# Antibody substitutions against a rhodanese domain-containing protein

Target, a rhodanese domain-containing protein from Actinomycetota: MALGINNSPSIEPEQLEKLIQDGFKLIDVREQDEWNAGHHKSAEHIPMGMITDNMNKFKDSEKYIFVCRSGARSGRVTNFIASQDIESYNLSGGMKELQNFTEKIFNSEGNPGQII

Starting Fv, numbered sequentially along its heavy (HC) and light (LC) chains: VH: EVQLVQSGAEVKKPGSSVKVSCKASGYTFDLYPYHWVRQAPGQGLEWIGYILEFLDVTKYAQKFQGRVTLTSDKSTSTAYMELSSLRSEDTAVYYCARGGGRNQALAVWGQGTTVTVSS VL: DIQMTQSPSSLSASVGDRVTITCRASEHIENYLSWYQQKPGKVPKLLIYNAKKLQEGVPSRFSGSGSGTDFTLTISSLQPEDVATYYCQHNYNSPLTFGQGTRLEIK

Computed backbone of the complex, before any changes:
Amino acid sequence: MALGINNSPSIEPEQLEKLIQDGFKLIDVREQDEWNAGHHKSAEHIPMGMITDNMNKFKDSEKYIFVCRSGARSGRVTNFIASQDIESYNLSGGMKELQNFTEKIFNSEGNPGQII
Amino acid sequence: EVQLVQSGAEVKKPGSSVKVSCKASGYTFDLYPYHWVRQAPGQGLEWIGYILEFLDVTKYAQKFQGRVTLTSDKSTSTAYMELSSLRSEDTAVYYCARGGGRNQALAVWGQGTTVTVSS
Amino acid sequence: DIQMTQSPSSLSASVGDRVTITCRASEHIENYLSWYQQKPGKVPKLLIYNAKKLQEGVPSRFSGSGSGTDFTLTISSLQPEDVATYYCQHNYNSPLTFGQGTRLEIK
């Protein structure tokens, strides 16, 4: 099996801003309420249950970083997307860790957000 | 290379349930969505839903919500569709089909299972 | 839900004719559209995906065009084995609805 636990590539939160500047796409796979409470300004929202419906939108020419609250859900998504030969990485520690490395966390009203 | 083999024809009474199986000759069974599509006699194709075990995702057309349950068992590489509270208009051929890797186009189809609901 | 409307419902054409079948989506679906062929008594077969991409093993006389809401399946030179019902289906979001089908016959 090509998708063993150690086959899921990850990036650390302190790398995120540079990778976004390099063109990596950040995808937040948390539920709508989690997203509304606080999310990274540069993220696109695709809840994990909608990933399959959105498979056609992932491009071979793009590189993706998936994030959830702690990294568990997004690790599963990363392994799934990688099984389709699309370059993807899991954000280690999720939004919980990321919030300590950036000031770009906003709620859906545009105010400082909270990771729930 | 990938084949989908469905269980045999069923004759059911109104109000009962039917469970159709779809066995994949697959090694990464849980990584592909398995769709269910039906076709009533002389009618077109009707999408029912899909299941993707790897992500625990199940989707249903609203028409079937509450009456259909999609499950799977990766240990036997088998997807299941159970339809309850059967009516005569549920008489149809029921197909399973596998979504593609990078798209939801249905590239692999089972042979179909005829379900007849009659008094 | 997105409805898919095909036209015509049926048609007859001669071997060698250029045949065109259309499919209209009730909402913009970008290029997330597939075409299927179902010959009498057979299971459906994928012909075209992503509106224009030919599935492996499908004859080159089949082609797809369009984006957004209006899509076309074209058979450049009709062959006897092309007698079938043709379906479009979107895969933009769930539910992944089919068109009602177009029955194609040979005169």

All structures and binding effects here are model predictions, not experimental findings.

## Round 1: HC Val57Ile and LC Asn93Ile

HC Val57, in CDR-H2, rested against target Gly49, while LC Asn93, in CDR-L3, grazed target Asp53. For predicted binding, the two substitutions together were beneficial, and both were kept.

HC Ile57 reached target Thr52 as well as Gly49, and HC Tyr50 gained a hydrogen bond to Thr52. LC Ile93 remained peripheral. Isoleucine's extra carbon may have filled space at HC 57, though neither substitution was tested alone.

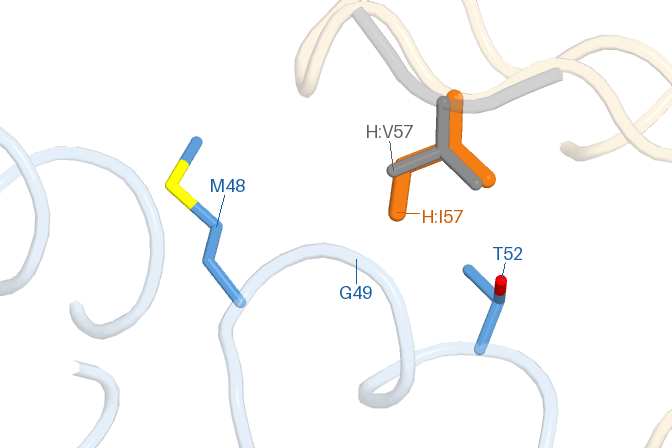
HC Val57Ile near target Met48, Gly49 and Thr52, with the old side chain gray, the new one orange and target residues blue. Each close-up shows one of several predicted models, with close polar atoms joined by dashes; the text goes by what most predictions agree on, which may be fewer bonds.

## Round 2: HC Leu52Trp and Leu55Val

In CDR-H2, HC Leu52 lay against target Thr52 and Phe80, and HC Leu55 nestled among target Met48, Ile51, Arg76, Val77 and Phe80. The double mutant's predicted binding was greatly diminished, and it was dropped.

The model could not place it reliably. Tryptophan might have crowded the interface, or the shorter valine might have underfilled a largely hydrophobic pocket.

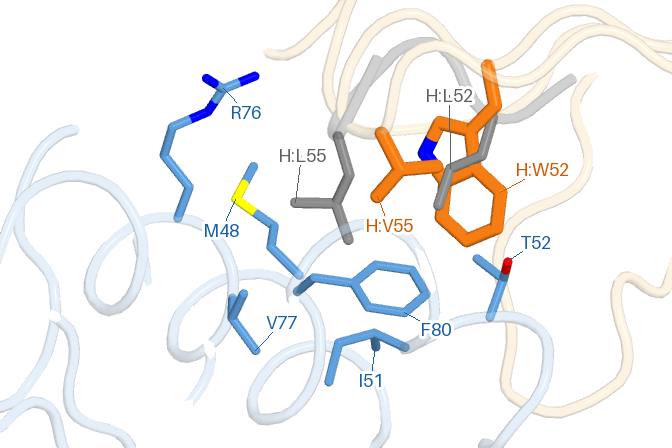
HC Leu52Trp and Leu55Val with target Met48, Ile51, Thr52, Arg76, Val77 and Phe80.

## Round 3: HC Gly101Phe

HC Gly101, in CDR-H3, only brushed target Met55, Phe80 and Gln84. Given this substitution, the model expected essentially unaltered binding, so glycine stayed.

The new ring packed against those same residues, and HC Leu31 reached target Phe80. There was apparently room for bulk, but the added contact brought no clear benefit.

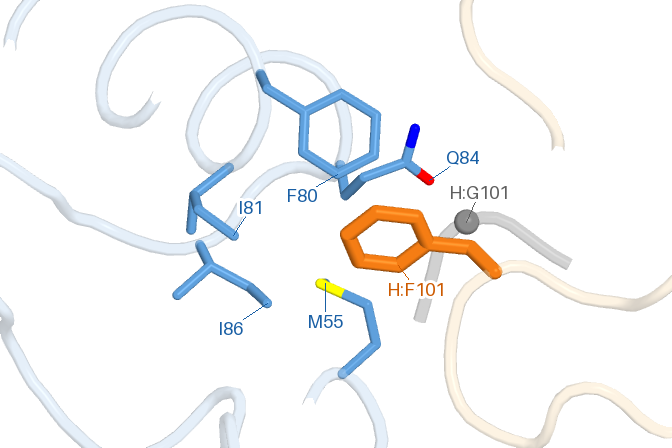
HC Gly101Phe beside target Met55, Phe80 and Gln84.

## Round 4: HC Phe54Ile

HC Phe54, in CDR-H2, contacted target Arg76, Asn79 and Phe80, with its backbone hydrogen-bonded to Arg76. In the modelled complex, the substitution was strongly affinity-enhancing, and it was carried forward.

Isoleucine kept the backbone bond and the packing on target Arg76 and Phe80, but left Asn79. New hydrogen bonds joined the HC Gly101 backbone to target Gln84 and LC Glu30 to target Asn56, while HC Tyr50 lost its bond to target Asp53. A more compact hydrophobic side chain may have let the whole antibody seat better.

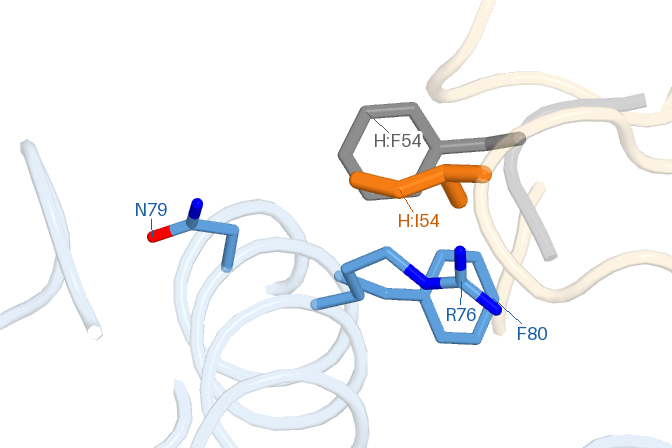
HC Phe54Ile beside target Arg76, Asn79 and Phe80.

## Round 5: HC Lys59Arg

HC Lys59 formed a salt bridge with target Asp53 and a hydrogen bond to the target Gly49 backbone. The substitution had no appreciable effect on predicted binding and was not kept.

Arginine reproduced both interactions, suggesting that either positive side chain could serve. Hydrogen bonds from LC Glu30 to target Asn56 and LC Ser94 to target Asp53 disappeared without an evident net cost.

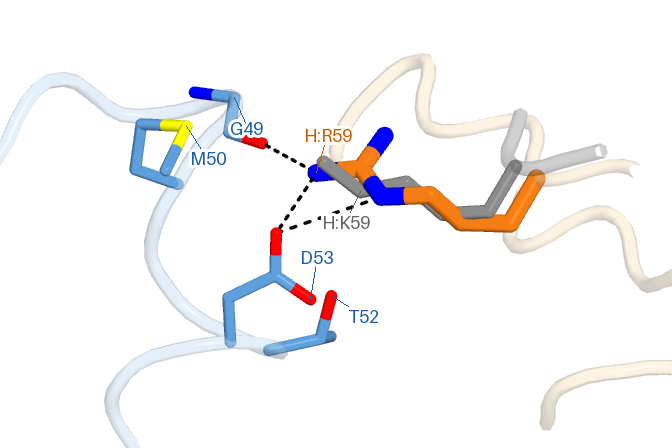
HC Lys59Arg near target Gly49 and Asp53.

## Round 6: HC Tyr50Ala and LC Ile93Glu

HC Tyr50 hydrogen-bonded to target Thr52, and LC Ile93 now leaned on target Asp53. For computed binding, the pair was very harmful and was discarded.

HC Ala50 made no stable contact, LC Glu93 hardly met target Asp53, and LC Glu30 lost its bond to target Asn56. Removing the tyrosine and placing a negative charge near an aspartate were both plausible causes.

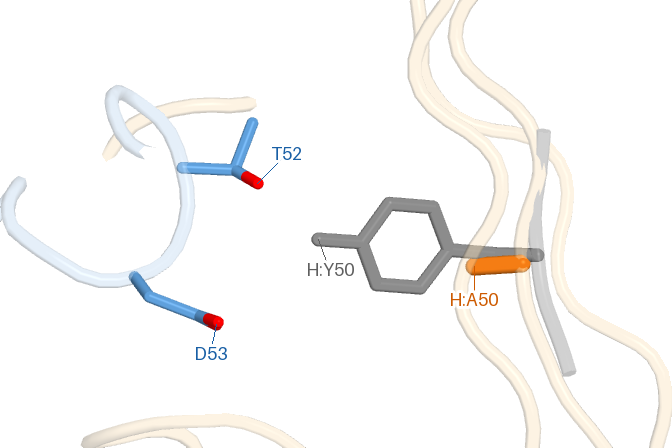
HC Tyr50Ala near target Thr52 and Asp53.

## Round 7: HC Ile54Asn and LC Tyr92Lys

HC Ile54 sat against target Arg76 and Phe80, while LC Tyr92 skimmed target Asp53 and Asn56. This mutant's predicted binding was diminished, so both original residues stayed.

HC Asn54 kept the backbone bond and added a hydrogen bond to the target Arg76 backbone, but gave up the packing. LC Lys92 only grazed target Asp53, and HC Gly101 lost its bond to target Gln84. Polar bonding may have been a poor replacement for hydrophobic contact, although the lysine could also have contributed.

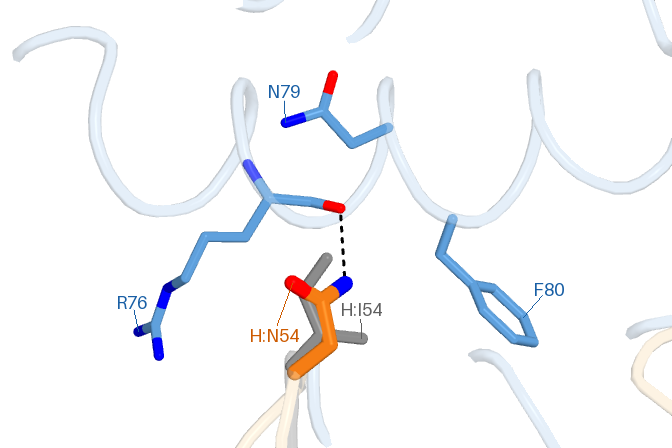
HC Ile54Asn beside target Arg76, Asn79 and Phe80.

## Round 8: LC Ile93Tyr

LC Ile93 contacted target Asp53. Given tyrosine there, the model expected about the same binding, and isoleucine was retained.

Tyrosine lay against the same aspartate, and neighbouring LC Tyr92 gained a hydrogen bond to target Asn56. The position seemed tolerant of different large, uncharged side chains.

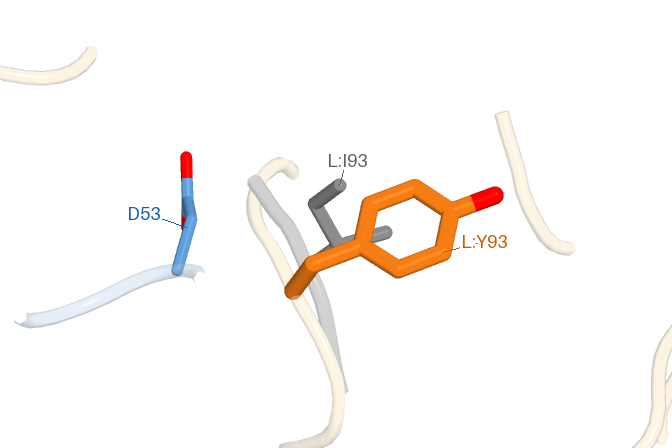
LC Ile93Tyr next to target Asp53.

## Round 9: HC Gly101Lys and LC Tyr32Trp

The HC Gly101 backbone hydrogen-bonded to target Gln84, and LC Tyr32, in CDR-L1, rested on target Asn56. The double variant was predicted to enhance affinity and became the best design so far.

HC Lys101 stretched along target Phe80, Ser83 and Gln84, hydrogen-bonding to Ser83. LC Trp32 covered target Met55 as well as Asn56. HC Arg102 shifted from target Gln84 and Ile86 toward Met55 and the Phe58 backbone. The wider ring or lysine's polar tip may have helped, since bulk alone at HC 101 had done little in round 3.

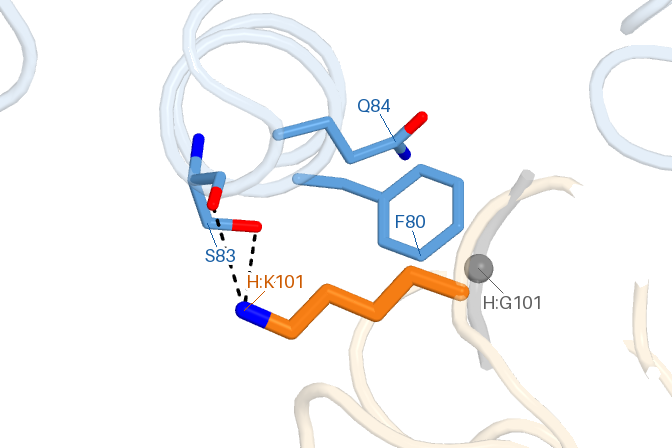
HC Gly101Lys beside target Phe80, Ser83 and Gln84.

## Round 10: HC Asp30Glu and Thr58Val

Neither HC Asp30, in CDR-H1, nor HC Thr58, in CDR-H2, touched the target consistently. These substitutions left predicted binding about the same and were set aside.

The replacements also stayed out of contact, which probably explained their small effect.

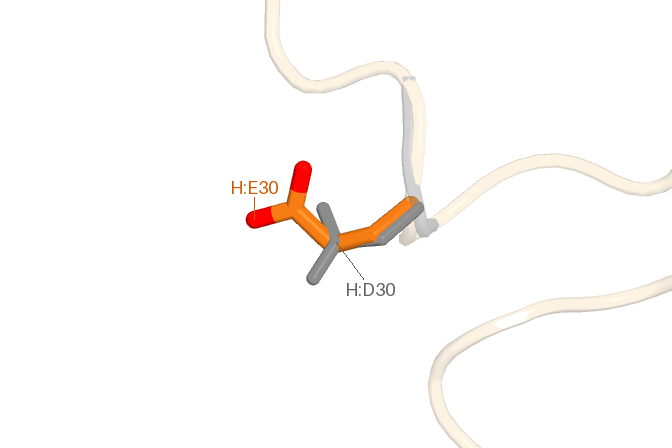
HC Asp30Glu, with no target residue close enough to be drawn.

## Round 11: HC Gln104Leu and LC Asn91Leu

HC Gln104, in CDR-H3, glanced off target Thr52, while LC Asn91 had no lasting contact by this stage. For predicted binding, the pair was inconsequential and was not adopted.

HC Leu104 reached target Met55, but LC Leu91 stayed clear. HC Arg102 gained a salt bridge to target Asp85, while HC Lys59 and Lys101 lost hydrogen bonds to target Gly49 and Ser83, respectively. Gains and losses may have cancelled.

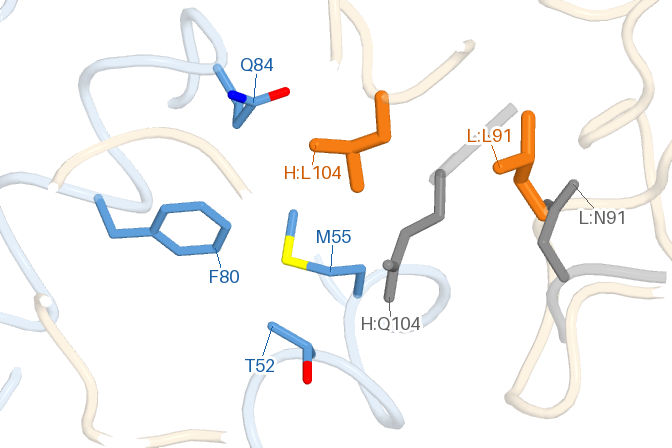
HC Gln104Leu and LC Asn91Leu with target Thr52, Met55, Phe80 and Gln84.

## Round 12: LC Trp32Met and Ser94Tyr

LC Trp32 covered target Met55 and Asn56, and LC Ser94 hydrogen-bonded to target Asp53 through both backbone and side chain. The mutant's computed binding fell sharply, and it was rejected.

LC Met32 held only target Asn56, and LC Tyr94 lost the bonds to Asp53. HC Lys59 and Lys101 again lost their hydrogen bonds. Reduced aromatic coverage or excess bulk at LC 94 could have been responsible. Bond loss alone seemed insufficient, since the serine's bonds had vanished harmlessly in round 5.

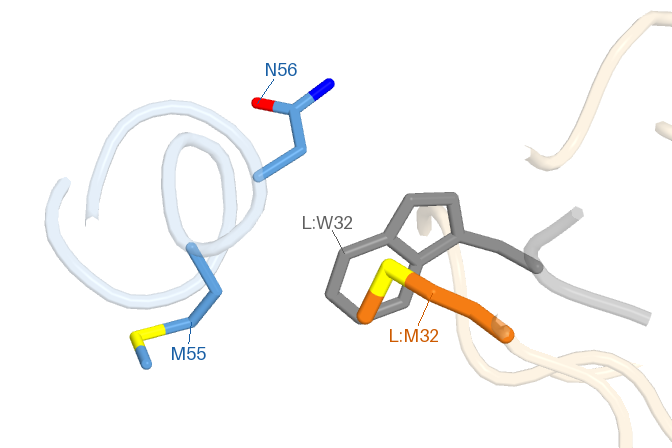
LC Trp32Met beside target Met55 and Asn56.

## Round 13: HC Ile54Val, Leu55Phe and Ile57Val with LC Tyr92Val

HC Ile54 met target Arg76 and Phe80, HC Leu55 occupied the neighbouring pocket, and HC Ile57 lay over target Gly49 and Thr52. LC Tyr92 rested on target Asn56. Given these substitutions, the model expected much weaker binding, and none was kept.

No reliable binding mode emerged. As in round 2, HC Leu55 had been replaced, hinting that its pocket was selective for shape. The shortened side chains elsewhere could also have been to blame.

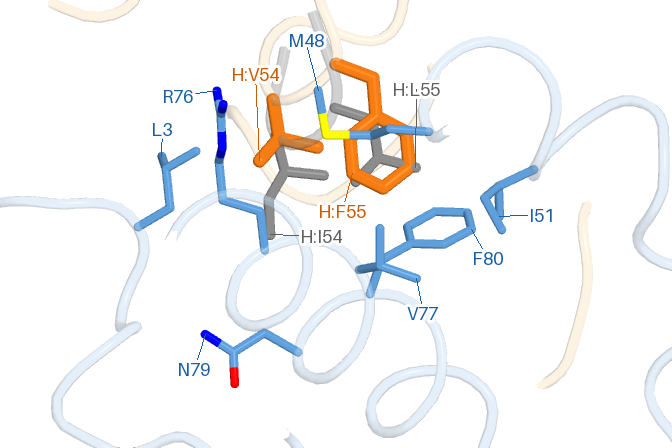
HC Ile54Val and Leu55Phe among target Met48, Ile51, Arg76, Val77 and Phe80.

## Round 14: HC Ile54Leu and Arg102Leu

HC Ile54 contacted target Arg76 and Phe80. HC Arg102 touched target Met55, hydrogen-bonded to the Phe58 backbone and formed a salt bridge with Asp60. The variant was predicted to reduce affinity and was dropped.

HC Leu54 made much the same contacts as isoleucine. HC Leu102 packed against target Thr52, Met55 and Phe80 and made a backbone bond to Gln84, but could not replace the interactions with Phe58 and Asp60. HC Lys101 traded target Ser83 and Phe80 for Asp85. Losing arginine's charge was a likely cause, though altered branching at HC 54 could have mattered.

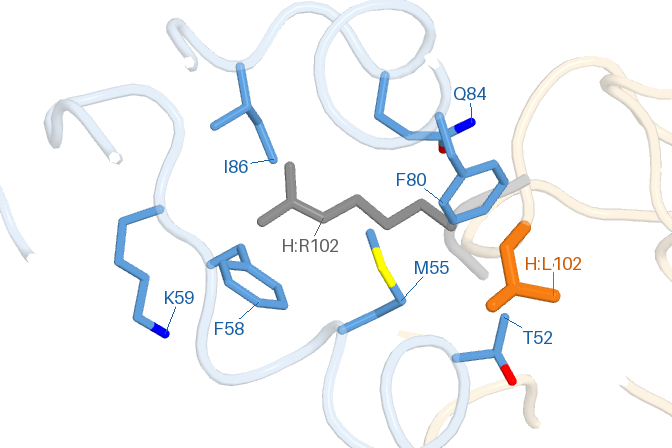
HC Arg102Leu near target Thr52, Met55, Phe58, Phe80 and Gln84.

## Round 15: HC Leu31Gly, Leu52Glu and Asp56Gln with LC Ser94Leu

HC Leu31 brushed target Asn79, Phe80 and Ser83, and HC Leu52 packed on Phe80. HC Asp56 formed a salt bridge with target Arg76, and LC Ser94 bonded to target Asp53. Together, the substitutions greatly weakened predicted binding and were discarded.

HC Gly31 gained a backbone bond to target Gln84, but HC Gln56 and LC Leu94 lost their predecessors' polar interactions. HC Glu52 put a charge against target Phe80, where shedding water would probably be costly. No single cause could be isolated.

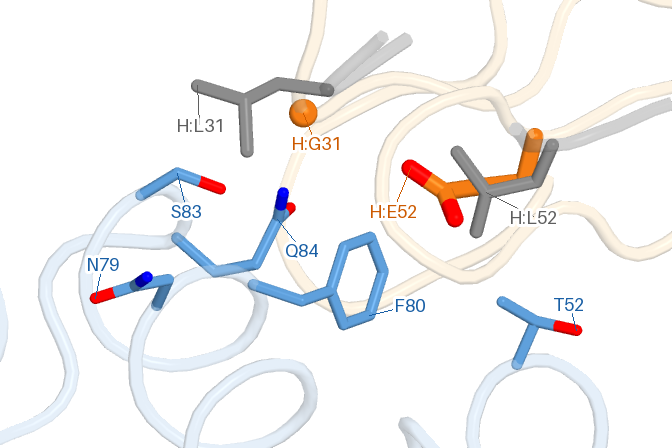
HC Leu31Gly and Leu52Glu near target Thr52, Asn79, Phe80, Ser83 and Gln84.

## Round 16: HC Asp30Glu, Pro33Leu, Gly99Ala and Gly100Glu

None of these residues, HC Asp30 and Pro33 in CDR-H1 or HC Gly99 and Gly100 in CDR-H3, had a persistent target contact in the best design so far. For predicted binding, the set was beneficial and was kept.

HC Leu33 packed against target Thr52 and Phe80, and HC Glu30 reached target Ile5, which it had not done in round 10. HC Ala99 and Glu100 made no stable contact. HC Arg102 regained its bond to target Gln84, while HC Lys101 lost Phe80 and its bond to Ser83. The leucine's packing or a stiffer CDR-H3 with fewer glycines might explain the gain.

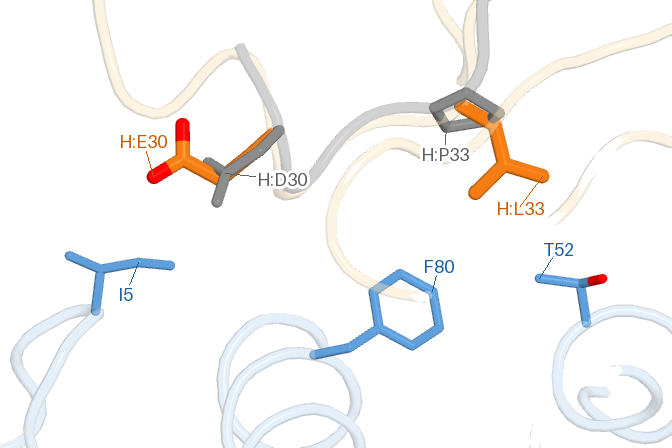
HC Pro33Leu and Asp30Glu with target Ile5, Thr52 and Phe80.

## The final design

The round 16 design was best overall, with a confidently modelled interface and predicted binding far better than at the start. It carried HC Asp30Glu, Pro33Leu, Phe54Ile, Val57Ile, Gly99Ala, Gly100Glu and Gly101Lys, plus LC Tyr32Trp and Asn93Ile.

Final sequence: VH: EVQLVQSGAEVKKPGSSVKVSCKASGYTFELYLYHWVRQAPGQGLEWIGYILEILDITKYAQKFQGRVTLTSDKSTSTAYMELSSLRSEDTAVYYCARAEKRNQALAVWGQGTTVTVSS VL: DIQMTQSPSSLSASVGDRVTITCRASEHIENWLSWYQQKPGKVPKLLIYNAKKLQEGVPSRFSGSGSGTDFTLTISSLQPEDVATYYCQHNYISPLTFGQGTRLEIK

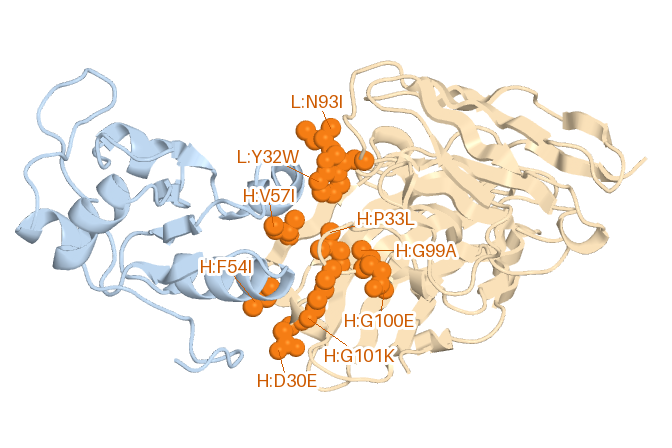
The final complex, with the target pale blue, the antibody pale orange and side chains that differ from the start as orange spheres.

## What this target wants from a binder

The predictions favored aliphatic side chains over the target's helical surface. HC Leu55 filled the pocket of target Met48, Ile51, Arg76, Val77 and Phe80, with HC Leu33, Leu52, Ile54 and Ile57 covering the stretch from Gly49 and Thr52 to Phe80. Isoleucine over phenylalanine at HC 54 was the only gain traced to a single substitution.

Around that core, the favored designs matched the target's charges: HC Asp56 opposite target Arg76, HC Arg102 opposite Asp60, and lysine or arginine at HC 59 opposite Asp53. They also placed HC Tyr50 at target Thr52, small polar LC Ser94 at Asp53, and aromatic LC Trp32 and Tyr92 at Asn56. HC 101 and LC 93 were more permissive.

The predictions disfavored variants that resized HC Leu55, put bulk or charge at HC 52, removed HC Tyr50 or a salt bridge, enlarged LC Ser94, or placed an acid beside target Asp53. Those warnings all came from combined substitutions, so individual blame remained uncertain.